# Editing a minibinder against a DUF427 protein

The target was a DUF427 domain-containing protein from Bradymonadales, or possibly one domain of it.

Target sequence: MSLHTSPSQESIWEYPTPPALEPNRRHIRVLVGRTAVADSTRTLRLVHTGHPPHYYIPPEDVRLDLLQSSSHCSFCEWKGVATYFDLRLGSTLIEAAAWTYLRPPRNFQALRDYIAFFPHKVDRCLVDHMSVSPEAQPERGGWITPDLVGPFR

Starting minibinder: LEEIKRQLLERFNVAVIPARDKNGRLVYKIYWDKDGRILFLGTVPDRDAERIARRFLEYMEELERQ

Co-folded model of the target and the binder:
Amino acid sequence: MSLHTSPSQESIWEYPTPPALEPNRRHIRVLVGRTAVADSTRTLRLVHTGHPPHYYIPPEDVRLDLLQSSSHCSFCEWKGVATYFDLRLGSTLIEAAAWTYLRPPRNFQALRDYIAFFPHKVDRCLVDHMSVSPEAQPERGGWITPDLVGPFR
Amino acid sequence: LEEIKRQLLERFNVAVIPARDKNGRLVYKIYWDKDGRILFLGTVPDRDAERIARRFLEYMEELERQ
Repeated sequence: MSLHTSPSQESIWEYPTPPALEPNRRHIRVLVGRTAVADSTRTLRLVHTGHPPHYYIPPEDVRLDLLQSSSHCSFCEWKGVATYFDLRLGSTLIEAAAWTYLRPPRNFQALRDYIAFFPHKVDRCLVDHMSVSPEAQPERGGWITPDLVGPFR
Repeated sequence: LEEIKRQLLERFNVAVIPARDKNGRLVYKIYWDKDGRILFLGTVPDRDAERIARRFLEYMEELERQ
């Protein structure tokens, strides 16, 4: 069967460099078991050439009571130093399930305190009703949805 | 790269240290001594080292102005 090409397809290779933030009104959910750890319609979508998007969720729309600071850090040349959260649900601990930028550079100040999740670390991520797949290198944290066109790296 | 590394160390307590990856290729590890606490910020390949170090220096300079 031939691959069906939809007019709504979005190529990750047409995203900008340097990366850009855009407002997102689609419904973002992050689920672990029966718990919605995040639920938002006011996220920021980060797009960068050759990468599936990240969705940055305002802290008001995240179950912050389930997040615990992690000792992990990393540096992003665009967004600054990332810090990470472990996710605690009862006796279950998911290490480094989410990240944030507490002091982003000026060009990315809108991200300050927003929280992003690794799709491979949680049970389900949704963009509206589309299920998210993790990248082949899932530690990159990109959200692959059916409307995206690769190749995915 | 050596001047950028010097500025990062002297001004911001950031060390950019040469190392070898599992295949023997040159990489740089980045450490930040933040108030006596050493934070490991990651590893960059040699080919990216000057660009990433310059971006980190710019980031630290921006934080200093805030």

The site comprised the target's strand residues Cys73, Ser74, Phe75, Gly80 and Val81, loop residues Ser71, Glu77, Trp78 and Arg103 through Arg106, and helical Gln109. The binder was 66 residues long, so every higher number here belongs to the target.

All structures and binding changes were computational predictions, not experimental observations. Each candidate was compared with its parent, the best design so far, and its edits were discarded unless it became the next parent.

1. With tryptophan in place of Phe40, histidine in place of Leu41, tyrosine in place of Phe56 and phenylalanine in place of Tyr59, predicted binding fell sharply. No reliable pose emerged. In the parent's second helix, Tyr59 lay against the target's Phe75, Gly80, Val81 and Pro105 and hydrogen-bonded to the backbone of Val81 and Arg103. Phenylalanine lacks its hydroxyl, a plausible cost, though any of the four edits could have contributed.

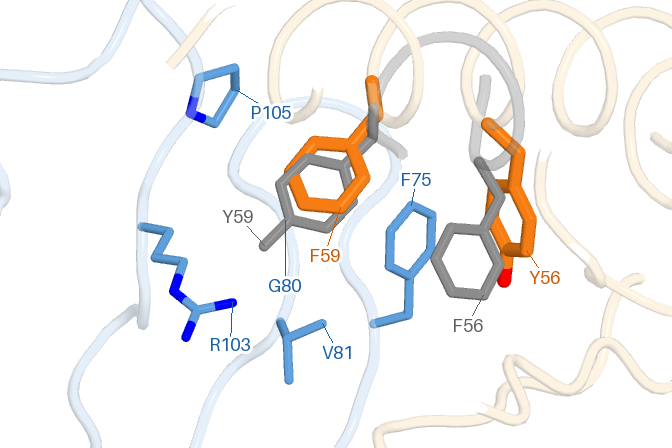
Phenylalanine in place of Tyr59 and tyrosine in place of Phe56 near target Phe75, Val81 and Pro105, with old side chains gray, new ones orange and target residues blue. The close-ups each come from a single predicted structure, whose polar contacts are dashed; only those that persist from model to model count as bonds in the text.

2. The binder bearing lysine in place of Arg51, threonine in place of Arg55, phenylalanine in place of Leu63 and tyrosine in place of Gln66 was predicted to underperform the parent badly. Its placement was uncertain. Both arginines had formed salt bridges from the second helix to the target's Glu77. Threonine is short and uncharged, and lysine offers fewer hydrogen bonds, so that pairing may have suffered.

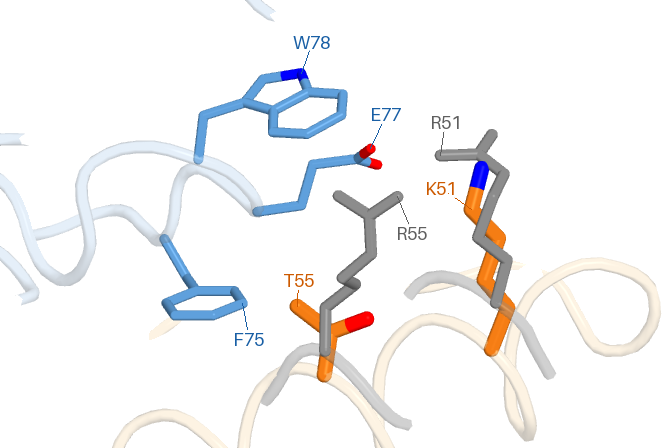
Threonine in place of Arg55 and lysine in place of Arg51, near target Glu77 and Trp78.

3. The variant with leucine in place of Tyr59 and histidine in place of Gln66 was modelled to engage the target far less strongly than the parent. It could not be placed with confidence. Gln66, at the binder's tip, had only grazed the target's Arg103, making the loss of Tyr59's ring and hydroxyl the likelier cause.

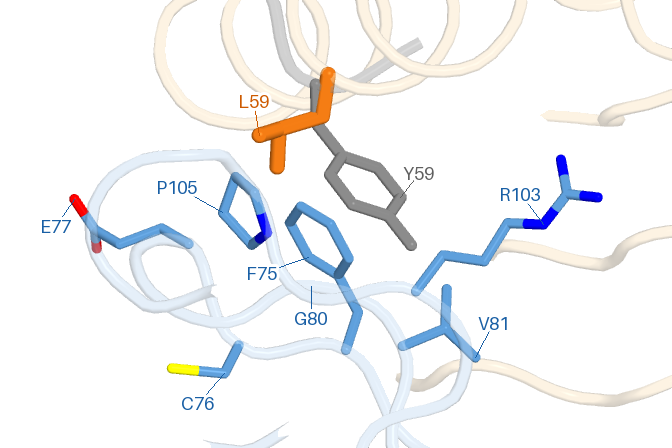
Leucine in place of Tyr59, near target Phe75, Val81, Arg103 and Pro105.

4. Valine in place of Arg55 and methionine in place of Glu62, versus the parent: a large predicted advantage to the parent. The candidate had no dependable pose. Arg55 had rested against the target's Glu77 and Trp78, while Glu62, farther along the helix, touched Pro105 and Arg106 and hydrogen-bonded to the latter's backbone. Nonpolar replacements probably suited these charged surroundings poorly.

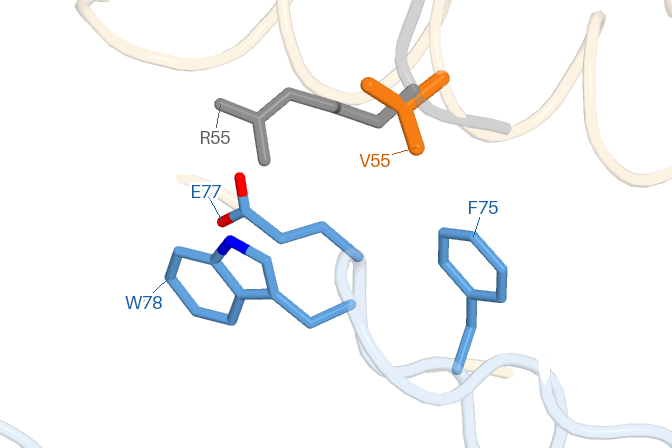
Valine in place of Arg55, near target Glu77 and Trp78.

5. With leucine in place of Phe40 and valine in place of Leu41, predicted binding stayed about level. Position 40, on the binder's third strand, still just brushed the target's Cys73. Val41 kept the Cys73 contact and the backbone hydrogen bond to Phe75, and both it and Arg55 now packed against Phe75. A smaller hydrophobic residue apparently sufficed, but the parent was retained.

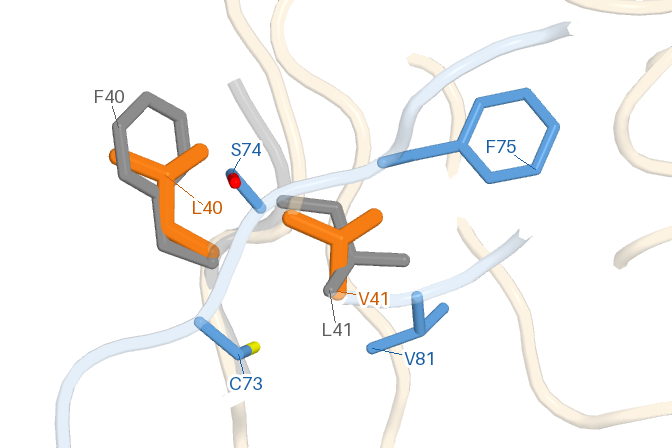
Valine in place of Leu41 and leucine in place of Phe40, near target Cys73 and Phe75.

6. The binder bearing tryptophan in place of Arg55 and tyrosine in place of Gln66 fell far short of the parent in predicted binding. Its position on the target was unresolved. An indole ring offers plenty of packing surface, but it cannot replace Arg55's salt bridge to the target's Glu77, which may have mattered more.

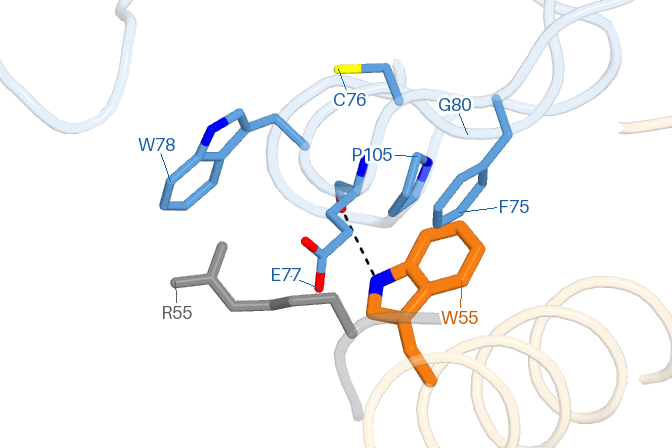
Tryptophan in place of Arg55, near target Glu77 and Trp78.

7. The variant with proline in place of Leu39 and glutamate in place of Leu41 was predicted to engage the target much less strongly. Both leucines had packed against the target's Cys73. Pro39 made a backbone hydrogen bond there instead, and Phe40 settled against Cys73, Ser74 and Phe75, but Glu41 made no lasting contact. The new contacts apparently could not offset losing the leucines' packing and position 41's backbone bond to Phe75.

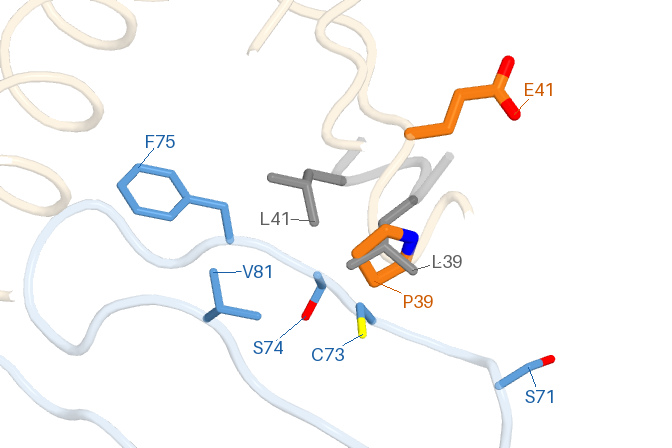
Glutamate in place of Leu41 and proline in place of Leu39, near target Cys73, Ser74 and Phe75.

8. Serine in place of Trp32 and lysine in place of Arg51, versus the parent: a wide predicted margin for the parent. No trustworthy complex emerged. Trp32, on the second strand, had only skimmed the target's Val81, though its bulk may have supported the binder's fold. Lysine kept the charge but might have paired less well with Glu77. The two effects could not be separated.

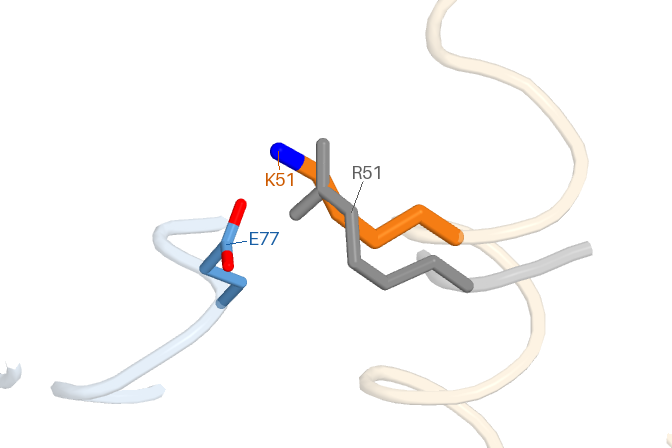
Lysine in place of Arg51, near target Glu77.

9. With leucine in place of Ile4 and tryptophan in place of Val44, predicted binding rose sharply. Position 4, in the first helix, made no sustained target contact before or after. Val44 had made none either, but tryptophan reached from the third strand to the target's Phe75. This added aromatic packing was the likely source of the gain, although it was not tested alone. The candidate became the parent, carrying both edits forward.

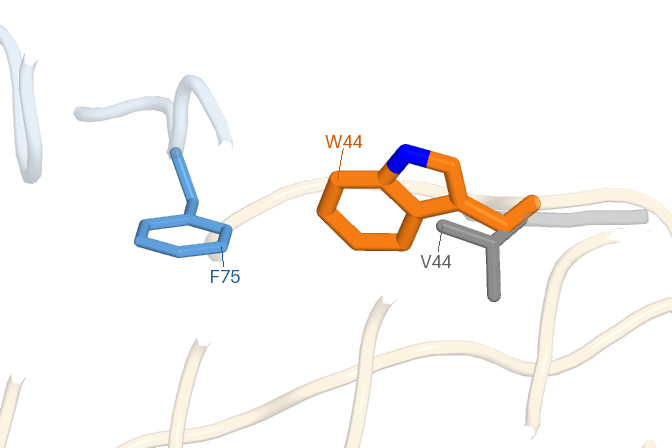
Tryptophan in place of Val44, near target Phe75.

10. The binder bearing isoleucine in place of Arg55 and tyrosine in place of Phe56 was computed to trail the new parent by a long way. Its pose was unreliable. Isoleucine removed a charge partner for the target's Glu77, while tyrosine added a hydroxyl to a ring that had packed against nonpolar Phe75. Either could have been costly.

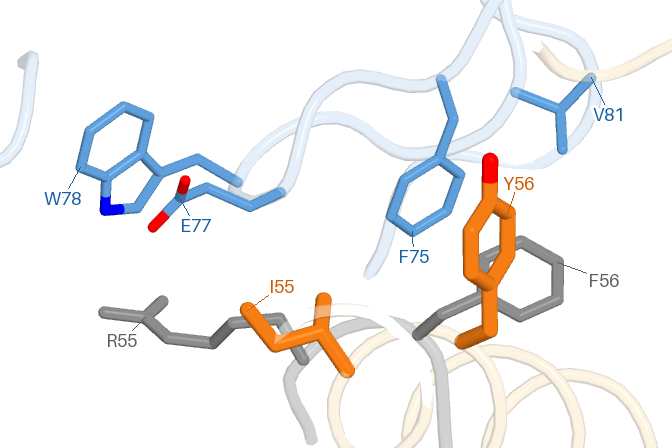
Isoleucine in place of Arg55 and tyrosine in place of Phe56, near target Phe75 and Glu77.

11. The variant with isoleucine in place of Phe40 and asparagine in place of Leu41 was expected to engage the target far more weakly. Ile40 gained packing against the target's Cys73, Ser74 and Val81. However, Asn41 merely grazed Cys73, losing this parent's Val81 contact and backbone bond to Phe75, and Leu39 let go of Cys73. As in candidate 7, a polar residue at 41 seemed to unsettle the strand.

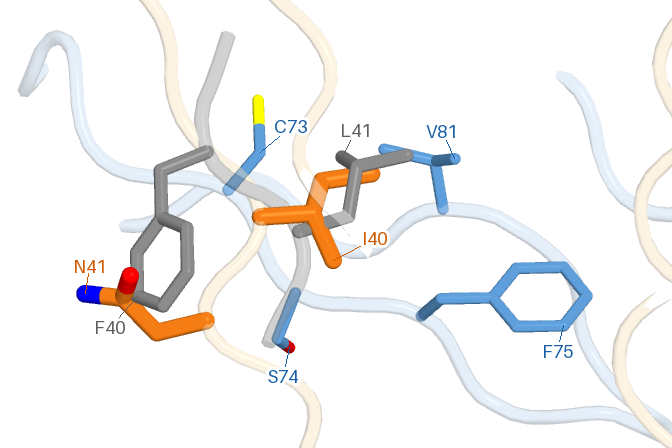
Isoleucine in place of Phe40 and asparagine in place of Leu41, near target Cys73, Phe75 and Val81.

12. Serine in place of Ala15, aspartate in place of Lys29, lysine in place of Arg37 and leucine in place of Phe56, versus the parent: a clear predicted advantage to the candidate. The first three sat on strands and made no persistent target contact in either form. Leu56 still packed against the target's Phe75, and Leu41 now did too. The smaller side chain may have allowed a closer fit, though the other edits could have helped indirectly. All four passed into the new parent.

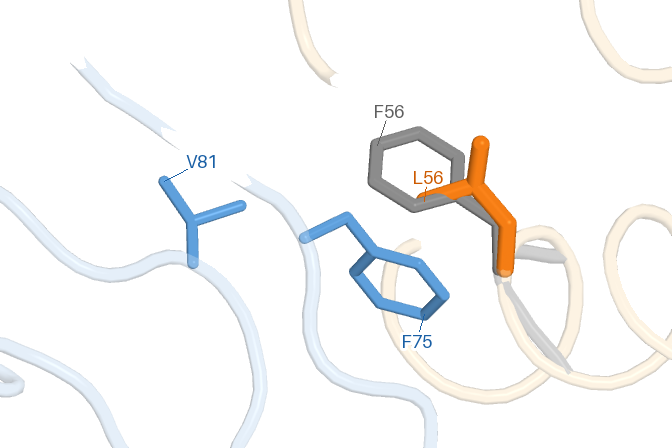
Leucine in place of Phe56, near target Phe75 and Val81.

13. With isoleucine in place of Leu41 and glutamate in place of Arg51, predicted binding dropped steeply. The binding arrangement was left in doubt. Leu41 had packed against the target's Phe75 and Val81, but similarly branched valine had been tolerated there earlier. Suspicion therefore fell mainly on Glu51, which replaced a salt bridge to Glu77 with a like charge.

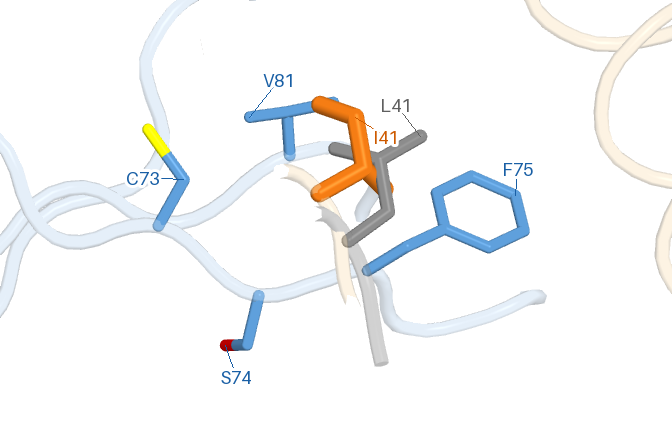
Isoleucine in place of Leu41, near target Phe75 and Val81.

14. The binder bearing methionine in place of Phe40, tyrosine in place of Trp44 and of Arg55, and aspartate in place of Tyr59 greatly underperformed the parent in the predictions. No convincing pose was found. The edits shrank the ring against the target's Phe75, removed a partner for Glu77 and put a charge where Tyr59 had met largely nonpolar residues, leaving several possible causes.

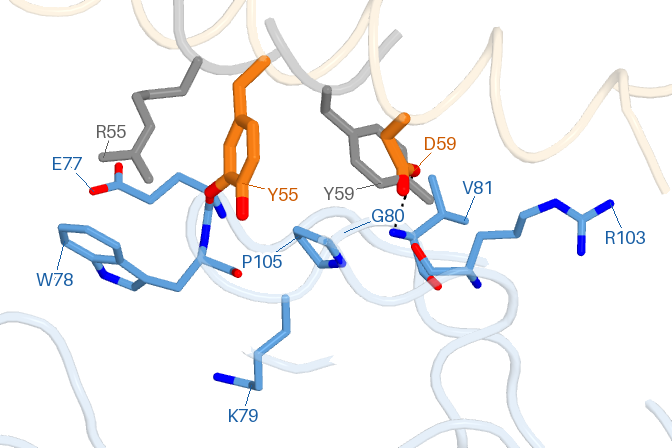
Aspartate in place of Tyr59 and tyrosine in place of Arg55, near target Glu77, Trp78, Val81 and Pro105.

15. The variant with histidine in place of Phe40, valine in place of Trp44, glutamate in place of Arg55 and lysine in place of Leu63 was modelled to engage the target far less strongly. Its pose remained uncertain. Valine at 44 had previously failed to reach the target's Phe75. Glu55 may also have repelled Glu77, and Lys63 brought positive charge where leucine had rested against Arg103.

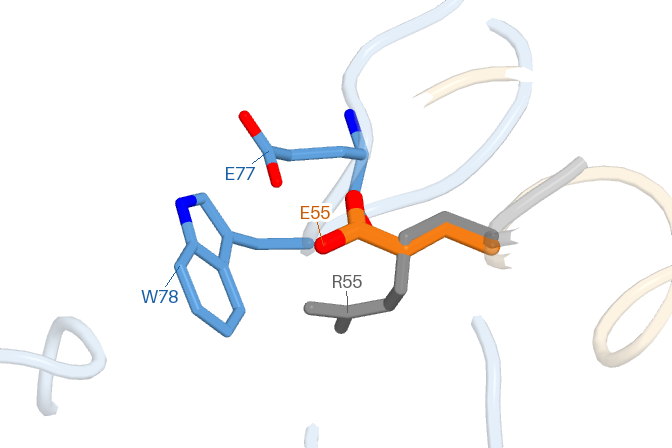
Glutamate in place of Arg55 near target Glu77 and Trp78, with the variant laid onto the parent's pose.

16. Aspartate in place of Arg25, asparagine in place of Asp33, lysine in place of Arg55 and alanine in place of Leu56, versus the parent: a plain predicted advantage to the parent. Positions 25 and 33, on the second strand, had no regular target contact either way. Lys55 still touched the target's Glu77 but lost the salt bridge and the Trp78 contact. Ala56 kept touching Phe75, and Trp32 gained packing against Val81. Positive charge alone seemed an incomplete substitute for arginine, though alanine's small size may also have counted.

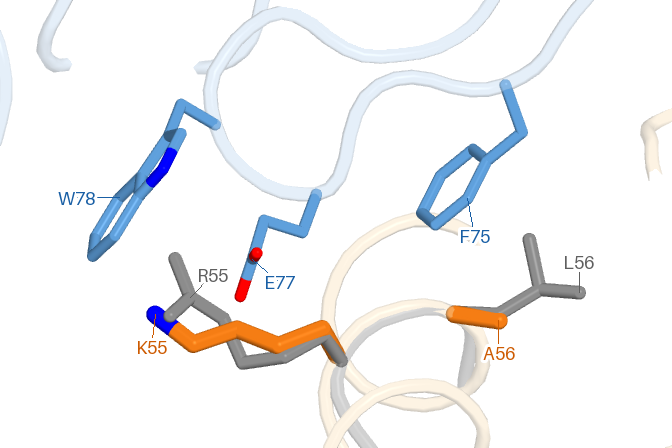
Lysine in place of Arg55 and alanine in place of Leu56, near target Phe75, Glu77 and Trp78.

17. With phenylalanine in place of Leu56 and arginine in place of Glu62, predicted binding went down a long way. Phe56 still met the target's Phe75, but Leu41 no longer did. Arg62 touched Pro105 and hydrogen-bonded to Pro104's backbone, giving up the Arg106 contacts, while Leu63 lost its backbone bond to Arg103. Earlier parents had tolerated Phe56, so a positive charge beside the target's arginines was probably the larger problem.

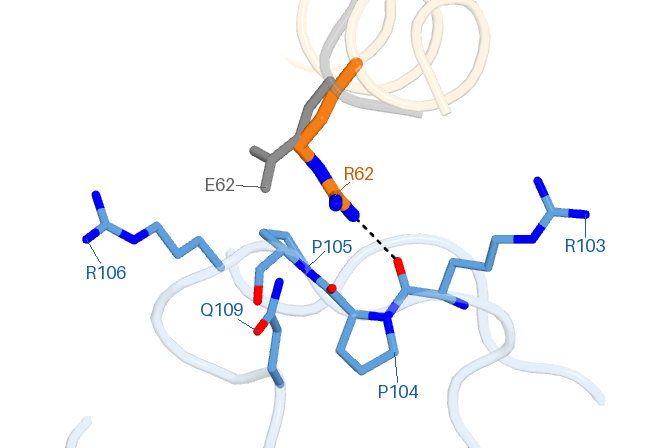
Arginine in place of Glu62, near target Arg103, Pro104, Pro105 and Arg106.

The best design overall was candidate 12, which also carried the edits of candidate 9. It was predicted to bind far better than the starting design, with a confidently modelled interface.

Final sequence: LEELKRQLLERFNVSVIPARDKNGRLVYDIYWDKDGKILFLGTWPDRDAERIARRLLEYMEELERQ

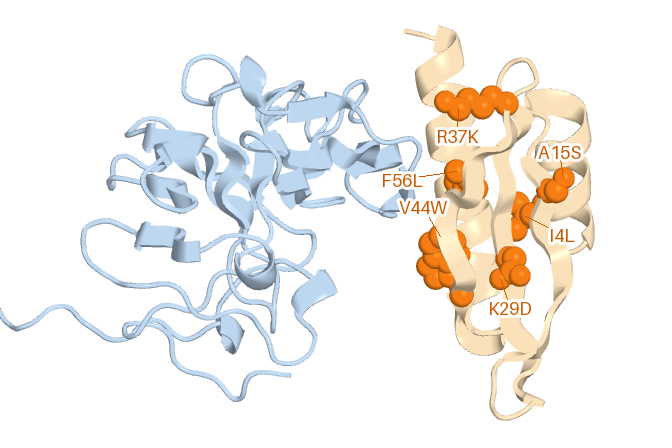
The whole final complex, with the target pale blue, the binder pale orange and side chains that differ from the start shown as orange spheres.

Because edits always came in groups, the preferences at individual positions were inferences. Above all, the predictions favored hydrophobic packing around the target's Phe75, supplied by the binder's Leu41, Trp44, Ile52, Leu56 and Tyr59. Position 44 appeared to need a large aromatic side chain, 56 a medium nonpolar one, and 59 tyrosine's combination of ring and hydroxyl. On the third strand, they favored Leu39 against the target's Cys73 and a nonpolar residue at 41 that preserved the backbone bond to Phe75.

Around that core, the predictions favored arginines at binder positions 51 and 55 for the target's Glu77, with Glu62 and Leu63 against the loop from Arg103 to Arg106. They argued against polar residues at 41, replacing either arginine even with lysine, removing Tyr59, and placing like charges opposite Glu77 or the target's arginines.